# Varying an antibody Fv against the HigA antidote protein

The target is a HigA family addiction module antidote protein from Duganella.

Target sequence: MSASLQEIHPGEILREEFMKPLGLSEAELVSALDVPGGELIALIAEAGPVTQNLARALAAHFKVSVQFWLNLQAAYDAGMKENGGRQ

Starting Fv, numbered sequentially along each chain: VH: EVQLVQSGAEVKKPGESLKISCKGSGYTDTDVFIGWVRQMPGKGLEWMGIILLGSGQTRYSPSFQGQVTISADKSITTAYLQWSSLKASDTAMYYCARSPIDGATTFEHWGQGTLVTVSS VL: DIVMTQTPLSSPVTLGQPASISCRSSQSLQSSKSRRGLYWLQQRPGQPPRLLIYEASNRASGVPDRFSGSGAGTDFTLKISRVEAEDVGVYYCMQTEEVPFTFGGGTKVEIK

A model of the two together, with the target as the first chain:
């Protein structure tokens, strides 16, 4: 499936690959990150993007790269462009 | 190639402390989970807990919360499982397993196991 | 906690014949549109566990095509189309849909 990762919102990755294995609630993560809580809540709900501030905060918190988060957003954005004309 | 090498077998007495290790090679990324699994003699597998190697964040199974400590030294790609006071019921084989974060929580790589024997 | 119920407990099989192992979870393992948090492990005698199937139906690297996984929701199956002597061991299903991660009780496959 050449487009399956491109169709996965970064919020799903945050929930399924980080929050779920570590048993972190939305409230716990909002409390732990030094960003506007609304941006993080929107990301978790798949209602908003990975911003630069979120990428840096998530990378610092989980000790993964900033580029990891930015690449997830770029892949999602690319997939939405391919589908956006008729959906 | 990814490998997990665990520390050698241990023979201990009740009340003693112990720290066993799981050293990774063939990768330097810390974007991985290391999980610990217990197998008591003649029994099935039990998930003990997990650690995100890069951040050191942990999550324990409720059955093991407060019974063991999971930790890591990411500079040497190593996770640890530690008891402050061993019991005879801790006699078991202990496995580590690695799951990268890159799309699925899959424990594709397993260590060879560390046999811990606790007896007087 | 998600309870994983595995049947049968023991599966003696004539060499070259099929084997089928069932795993039932107490709740759905499909909380995501792209994922099923169900895995199959093989443990040969005296060896560590080995990943056979990830996300219910995908064979791990180096796993022969005689192994196949299927299922969705709460009911999952591992099949070995033609059992070979090297397939002797205990098979476990494992869920990673929620913590604590849990295993089935195991199914011992042996040659009769």
């Amino acid at each position: 499936m050449s487009a399956s990762l491109q169709e996965i919102h970064p919020g799903e990755i945050l929930r399924e690959e980080f929050m779920k294995p570590l048993g972190l609630s939305e409230a716990e993560l909002v409390s732990a990150l030094d960003v506007p809580g609304g941006e993080l809540i929107a990301l978790i709900a798949e209602a908003g993007p990975v911003t630069q501030n979120l990428a840096r905060a998530l990378a610092a918190h989980f000790k993964v790269s900033v580029q990891f988060w930015l690449n997830l957003q770029a892949a999602y954005d690319a997939g939405m462009k391919e589908n956006g004309g008729r959906q | 190639e990814v490998q997990l090498v665990q520390s050698g077998a241990e023979v201990k007495k009740p009340g003693e402390s112990l720290k066993i290790s799981c050293k990774g090679s063939g990768y330097t990324d810390t974007d991985v989970f290391i999980g610990w699994v217990r197998q008591m003699p003649g029994k099935g597998l039990e998930w003990m807990g997990i650690i995100l190697l890069g951040s050191g964040q942990t999550r324990y199974s409720p059955s093991f919360q407060g019974q063991v400590t999971i930790s890591a030294d990411k500079s040497i790609t190593t996770a640890y499982l530690q008891w402050s006071s061993l019991k005879a019921s801790d006699t078991a084989m202990y496995y580590c397993a690695r799951s990268p974060i890159d799309g699925a929580t899959t424990f594709e790589h397993w260590g060879q196991g560390t046999l811990v024997t606790v007896s007087s | 906690d998600i309870v994983m119920t595995q049947t049968p407990l023991s599966s003696p099989v004539t060499l070259g014949q099929p084997a089928s192992i069932s795993c039932r979870s107490s709740q759905s393992l499909q909380s995501s549109k792209s994922r099923r948090g169900l895995y199959w492990l093989q443990q040969r005698p005296g060896q560590p566990p080995r990943l056979l199937i990830y996300e219910a139906s995908n064979r791990a690297s180096g796993v022969p095509d005689r192994f196949s996984g299927s299922g969705a929701g709460t009911d999952f199956t591992l099949k070995i189309s033609r059992v070979e002597a090297e397939d002797v061991g205990v098979y476990y299903c494992m869920q990673t849909e929620e913590v604590p991660f849990t295993f089935g009780g195991g199914t011992k496959v042996e040659i009769k």

Every structure and binding effect described here is a computational prediction, not a measurement.

## 1. Heavy-chain R59S + D102F

Is heavy-chain R59S + D102F favourable or unfavourable for binding?

Prediction: Strongly favourable. The starting Fv cannot be placed reliably on the target, whereas this variant rests heavy-chain S59 against target L22 and heavy-chain F102 against target L5 and I13. A phenyl ring plausibly suits those hydrophobic side chains better than a charged aspartate, though neither mutation is tested alone. The variant becomes the current lead.

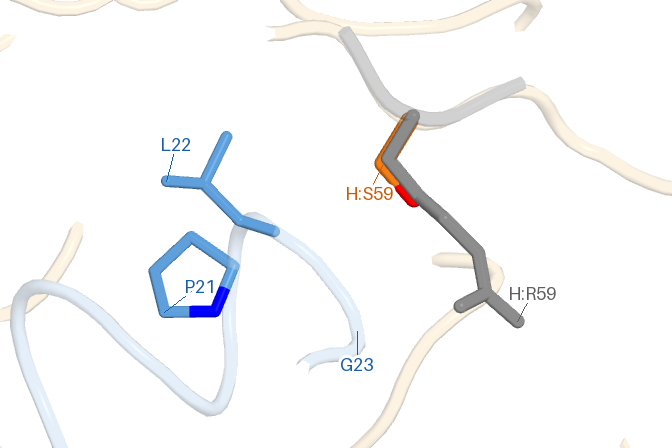
Heavy-chain R59S, with the old side chain in gray, the new one in orange and target P21, L22 and G23 in blue. In every panel, a dashed line is a polar contact in that particular model; a bond that most other predictions lack is treated as absent in the text.

## 2. Heavy-chain Q57G

Would heavy-chain Q57G help or hurt the interaction with the target?

Prediction: It would hurt badly. Heavy-chain Q57 lies against target L22 and F62 and hydrogen-bonds to target H61, while glycine only grazes the leucine. Heavy-chain F102 picks up target F68 and L72, but that apparently cannot replace the glutamine's packing and polar contact. The current lead stands.

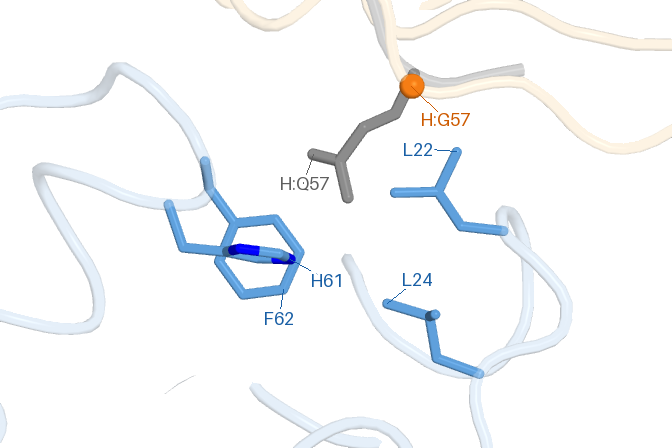
Heavy-chain Q57G beside target L22, L24, H61 and F62.

## 3. Heavy-chain F33P + L52M

Does heavy-chain F33P + L52M improve recognition of the target?

Prediction: No, recognition worsens. Heavy-chain F33 covers target E17, P21 and L22, and proline only brushes the first two. Methionine at heavy-chain 52 keeps target L22 and trades target F62 for F18. Despite some new packing elsewhere, the backbones of heavy-chain A104 and light-chain E97 lose hydrogen bonds to target E17 and K20, respectively. Either mutation could be responsible, and neither is kept.

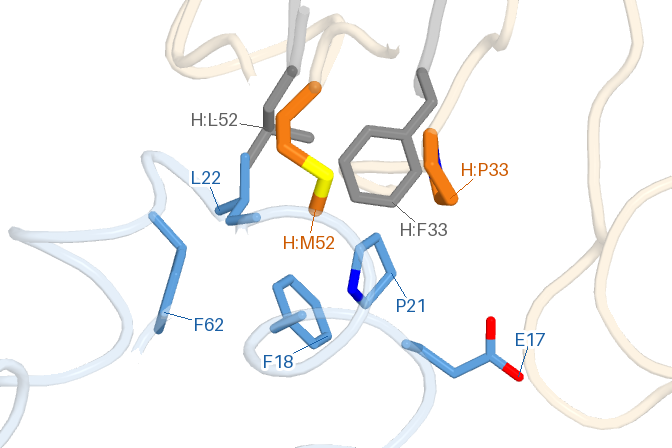
Heavy-chain F33P + L52M with target E17, F18, P21, L22 and F62.

## 4. Heavy-chain F33I

Does the heavy-chain F33I variant lose or gain affinity relative to the current lead?

Prediction: It loses a great deal, and the Fv no longer has a dependable modelled position. Isoleucine is still hydrophobic, so the surface formed by target E17, P21 and L22 may suit a flat ring better than a branched chain. Why this fares worse than the proline-containing pair is unclear. Heavy-chain F33 stays.

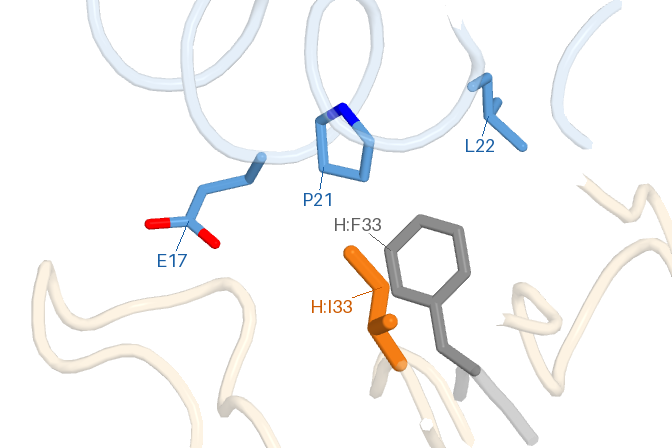
Heavy-chain F33I near target E17, P21 and L22.

## 5. Heavy-chain S59T + light-chain V99Y

If the binder carried heavy-chain S59T + light-chain V99Y, would its binding get stronger?

Prediction: No, it would weaken sharply. In the current lead, heavy-chain S59 meets target L22 and light-chain V99 meets the neighbouring target P21. With both enlarged, the complex cannot be modelled with confidence. Crowding is possible, but there are no reliable new contacts to check. The pair is dropped.

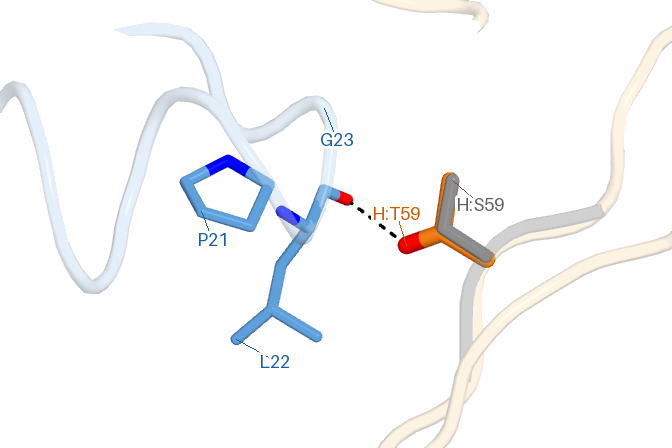
Heavy-chain S59T with target P21, L22 and G23.

## 6. Heavy-chain F33W

What does heavy-chain F33W do to affinity for the target?

Prediction: It leaves affinity about unchanged. Tryptophan keeps the packing against target P21 and L22, and exchanges packing on target E17 for a hydrogen bond to its backbone. Meanwhile, heavy-chain L52 loses target L22 and heavy-chain F102 gains target F68. Either aromatic side chain seems to serve, and the current lead keeps phenylalanine.

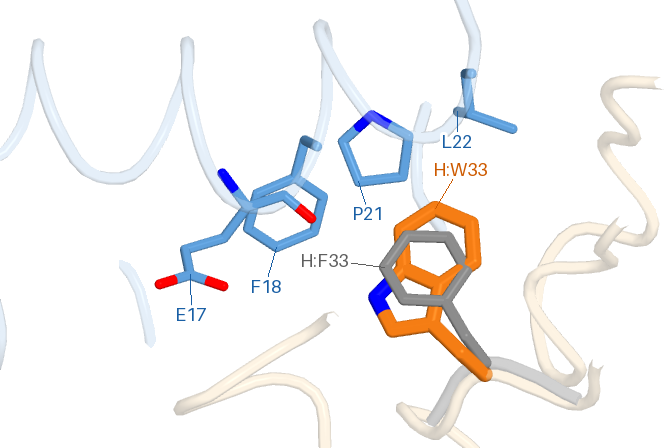
Heavy-chain F33W beside target E17, F18, P21 and L22.

## 7. Heavy-chain S55G

Is heavy-chain S55G favourable or unfavourable for binding?

Prediction: Neither; it looks neutral. Serine leans on target F62 and K63, whereas glycine makes a backbone-to-backbone hydrogen bond with target F62. Heavy-chain Q57 shifts its hydrogen bond to the backbone of target H61, and heavy-chain F102 reaches target F68 and L72. Gains and losses appear to cancel, and serine is retained.

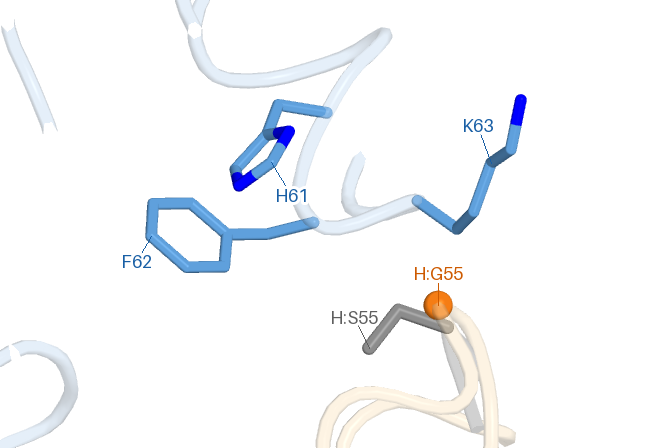
Heavy-chain S55G with target H61, F62 and K63.

## 8. Light-chain V99Y

Would light-chain V99Y alone help or hurt the interaction?

Prediction: It would hurt. Valine sits against target P21, but tyrosine lies on target G23 instead, perhaps because the ring cannot fit where valine does. A new hydrogen bond from heavy-chain S59 to the backbone of target P21 does not compensate. The loss is milder than in variant 5, suggesting that heavy-chain S59T adds to the harm there. Valine stays.

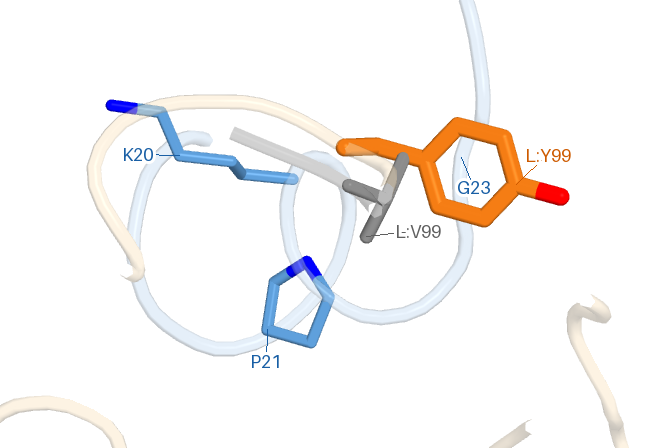
Light-chain V99Y near target K20, P21 and G23.

## 9. Heavy-chain G54A

Does heavy-chain G54A confer improved recognition of the target?

Prediction: Yes, recognition improves. Glycine hardly reaches target F62 and K63, while alanine settles against the lysine. Heavy-chain F102 adds target F68 and L72, as it also does in variants that bring no benefit, and light-chain S32 loses a hydrogen bond to target E12. The methyl group may fill a small gap and steady the loop. This becomes the current lead.

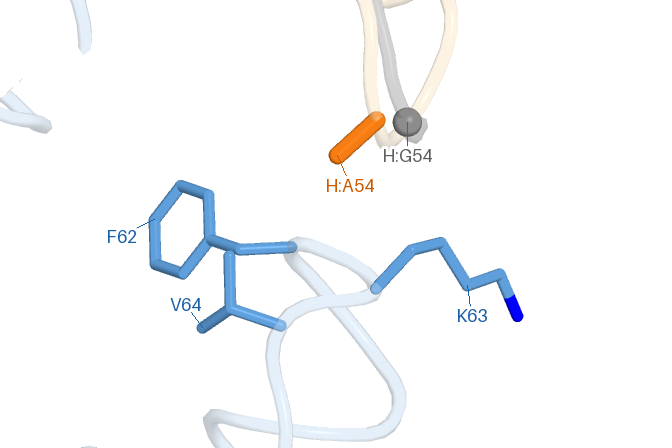
Heavy-chain G54A beside target F62, K63 and V64.

## 10. Heavy-chain L52F

Does heavy-chain L52F lose or gain affinity relative to the current lead?

Prediction: It gains affinity. Leucine already contacts target F18, L22 and F62, and phenylalanine keeps all three while extending to target V64. The larger ring probably fills this hydrophobic patch more completely, with two aromatic target residues as neighbours. The mutation is carried forward.

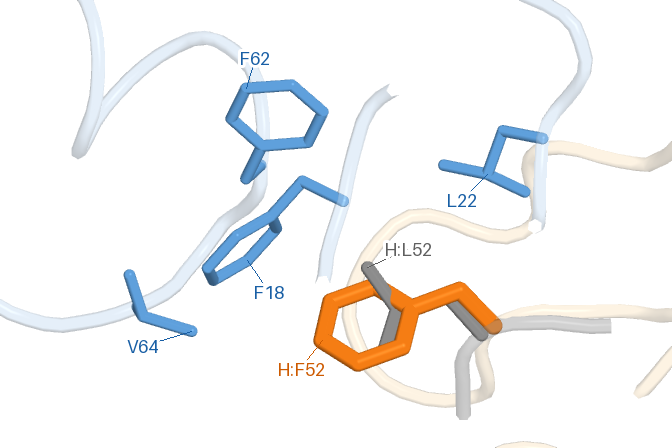
Heavy-chain L52F among target F18, L22, F62 and V64.

## 11. Heavy-chain F102K + light-chain V99M

If the binder carried heavy-chain F102K + light-chain V99M, would it bind more strongly?

Prediction: No, binding would weaken greatly. Heavy-chain F102 nestles among target M1, I13, F68 and L72; lysine gives up all of them and merely skims target E17. Light-chain M99 touches target P21 just as valine does. Replacing a ring with a charge at a hydrophobic patch is the likelier cause, although the pairing prevents certainty. Both mutations are discarded.

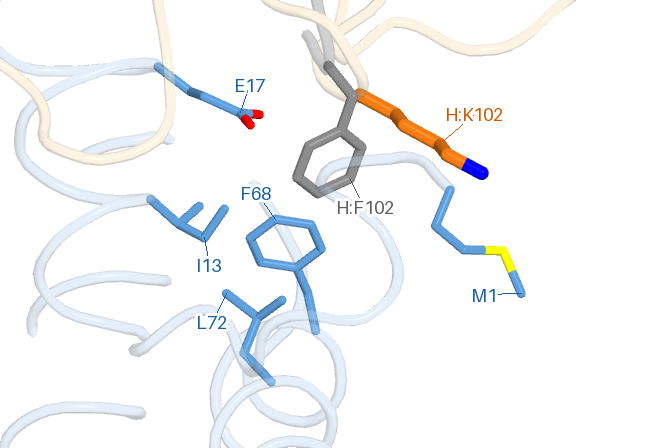
Heavy-chain F102K with target M1, I13, E17, F68 and L72.

## 12. Heavy-chain S59R + G103R

What does heavy-chain S59R + G103R do to affinity?

Prediction: It raises affinity. Serine reaches only target L22, while the restored heavy-chain R59 also lies along target G23, hydrogen-bonds to its backbone and forms a salt bridge with target E28. Heavy-chain R103 keeps glycine's backbone hydrogen bond to target E17, and the backbone of heavy-chain F102 adds another.

The arginines' contributions cannot be separated, and both join the current lead. The result also hints that heavy-chain D102F is the useful part of variant 1.

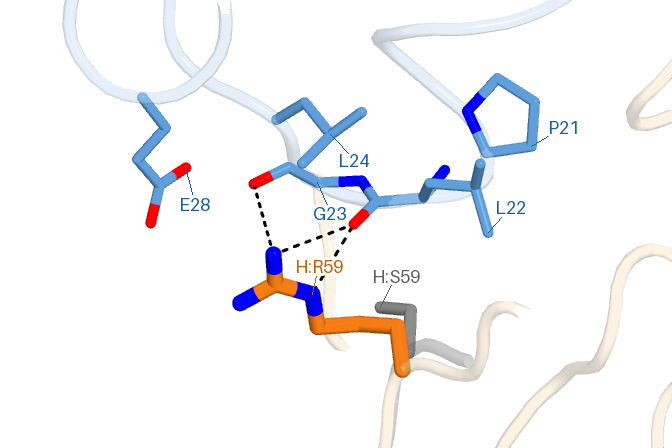
Heavy-chain S59R alongside target P21, L22, G23, L24 and E28.

## 13. Heavy-chain L53P + Q57I

Is heavy-chain L53P + Q57I favourable or unfavourable for binding?

Prediction: Unfavourable. Isoleucine preserves glutamine's packing against target L22, H61 and F62 but cannot hydrogen-bond to the histidine. Heavy-chain 53 has no lasting target contact before or after, yet proline could reshape the loop, and neighbouring heavy-chain A54 does lose target K63. Other packing shifts in both directions. Either mutation may contribute, and the current lead is unchanged.

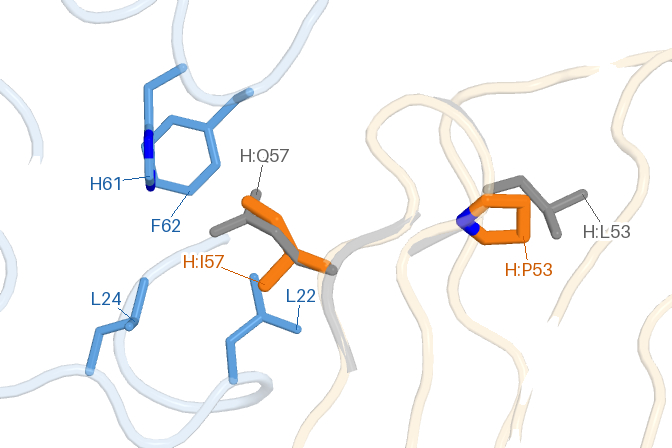
Heavy-chain L53P + Q57I with target L22, L24, H61 and F62.

## 14. Heavy-chain A104H + light-chain E97D

Would heavy-chain A104H + light-chain E97D help or hurt the interaction?

Prediction: It would hurt. Heavy-chain A104 fits against target E17 and P21, its backbone hydrogen-bonding to the glutamate. Histidine still hydrogen-bonds to target E17 but loses the packing, and heavy-chain I50 also leaves target P21. Light-chain D97 maintains the salt bridge to target K20. Histidine may be too bulky here, though the shorter acid could matter too. Neither is adopted.

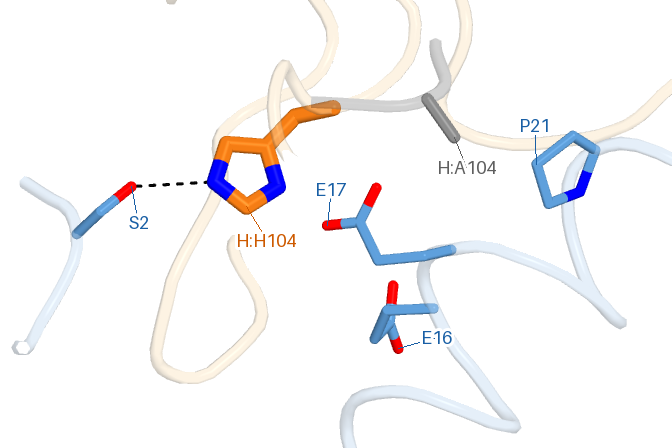
Heavy-chain A104H near target S2, E16, E17 and P21.

## 15. Heavy-chain I50Y

Does heavy-chain I50Y improve recognition of the target?

Prediction: No, recognition worsens severely. Tyrosine keeps isoleucine's contact with target P21 and even hydrogen-bonds to its backbone. However, heavy-chain Q57 leaves target F62, and hydrogen bonds vanish between heavy-chain R59 and target G23 and between heavy-chain F102 and target E17. The larger side chain may push the surrounding interface out of alignment. Isoleucine remains.

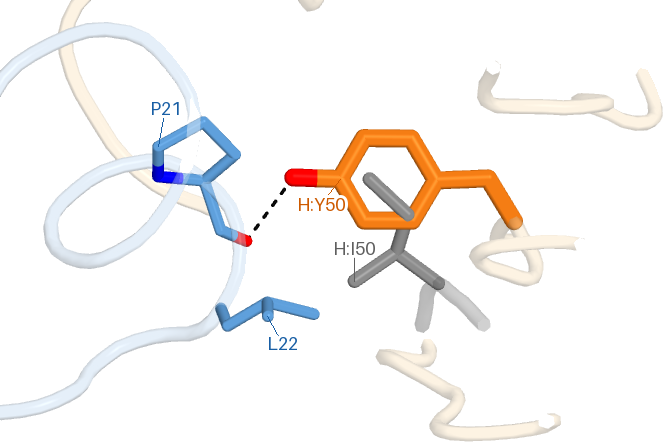
Heavy-chain I50Y beside target P21 and L22.

## 16. Heavy-chain R59V + light-chain R35L

Does heavy-chain R59V + light-chain R35L lose or gain affinity relative to the current lead?

Prediction: It loses affinity. Valine retains target L22 but gives up target G23 and the salt bridge to target E28. Light-chain R35 pairs with target E12 and E17 and rests on target E16, whereas leucine finds no stable partner. Light-chain R36 steps in at target E17, apparently not enough to offset removing two positive charges from beside acidic residues. Both arginines are kept.

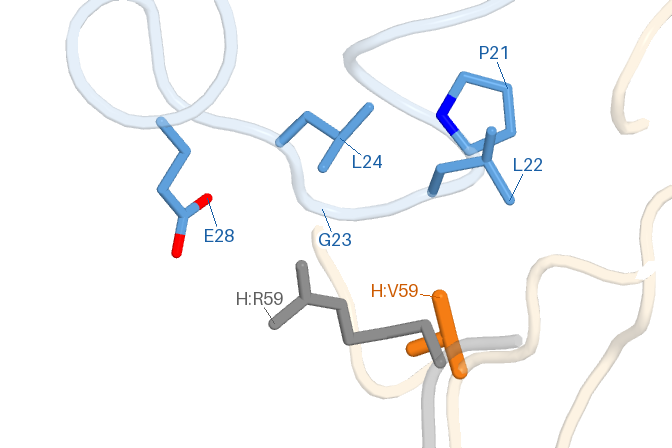
Heavy-chain R59V with target P21, L22, G23, L24 and E28.

## 17. Heavy-chain S55F + light-chain T96A

If the binder carried heavy-chain S55F + light-chain T96A, would binding get stronger?

Prediction: No, it would become much weaker. Phenylalanine adds target H61 to serine's contacts with target F62 and K63, but its neighbours suffer: heavy-chain F52 loses target F62, heavy-chain A54 loses target K63, and heavy-chain Q57 loses its hydrogen bond to target H61. Light-chain 96 only grazes target K20 either way, so crowding by the new ring seems the likelier explanation. The current lead holds.

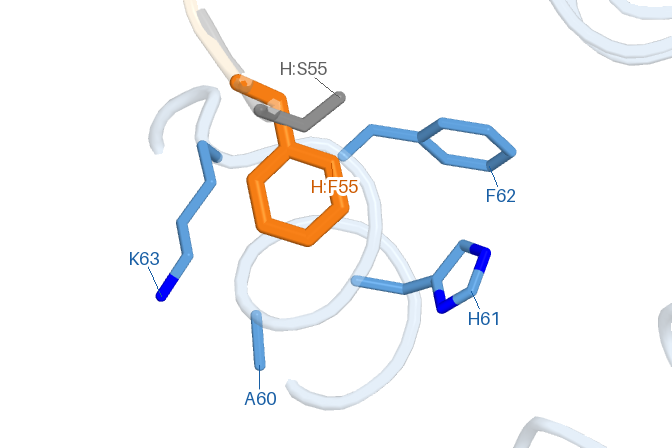
Heavy-chain S55F near target A60, H61, F62 and K63.

## What this target wants from a binder

Variant 12 is the best overall, with a confidently modelled interface and far better predicted binding than the start. It differs from the start by heavy-chain L52F + G54A + D102F + G103R.

Final sequence: VH: EVQLVQSGAEVKKPGESLKISCKGSGYTDTDVFIGWVRQMPGKGLEWMGIIFLASGQTRYSPSFQGQVTISADKSITTAYLQWSSLKASDTAMYYCARSPIFRATTFEHWGQGTLVTVSS VL: DIVMTQTPLSSPVTLGQPASISCRSSQSLQSSKSRRGLYWLQQRPGQPPRLLIYEASNRASGVPDRFSGSGAGTDFTLKISRVEAEDVGVYYCMQTEEVPFTFGGGTKVEIK

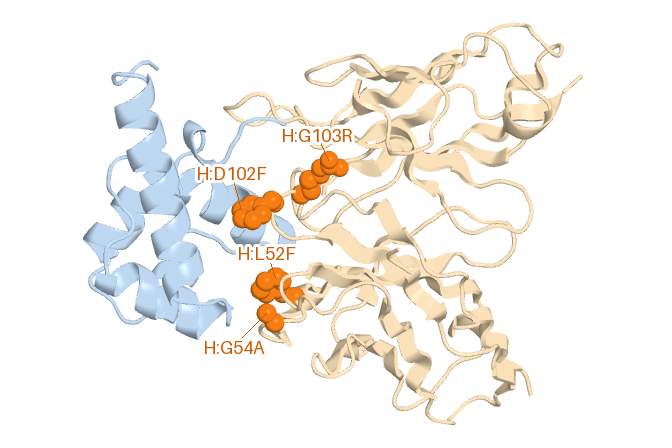
The whole final complex, with the target in pale blue, the binder in pale orange and side chains that differ from the start as orange spheres.

The predictions favour aromatic side chains at three heavy-chain positions: F102 against target L5, I13, F68 and L72; F52 against target F18, F62 and V64; and phenylalanine or tryptophan at 33, over target P21 and L22. Around these, they favour small or aliphatic residues: alanine at heavy-chain 54 and probably 104, serine or glycine at heavy-chain 55, isoleucine at heavy-chain 50 and valine at light-chain 99.

The favoured polar residues complement their target partners. Heavy-chain Q57 hydrogen-bonds to target H61, and the backbone of heavy-chain 102 to 104 holds target E17. Heavy-chain R59 pairs with target E28, light-chain K33 with target E12 and E46, light-chain R35 with target E12 and E17, and light-chain E97 with target K20.

The predictions argue against removing the rings, placing a charge at heavy-chain 102, or stripping away the glutamine and salt-bridging arginines, although some of this evidence comes from paired mutations. They also disfavour large rings at heavy-chain 50, light-chain 99 and probably heavy-chain 55, where a new contact comes at the expense of existing ones.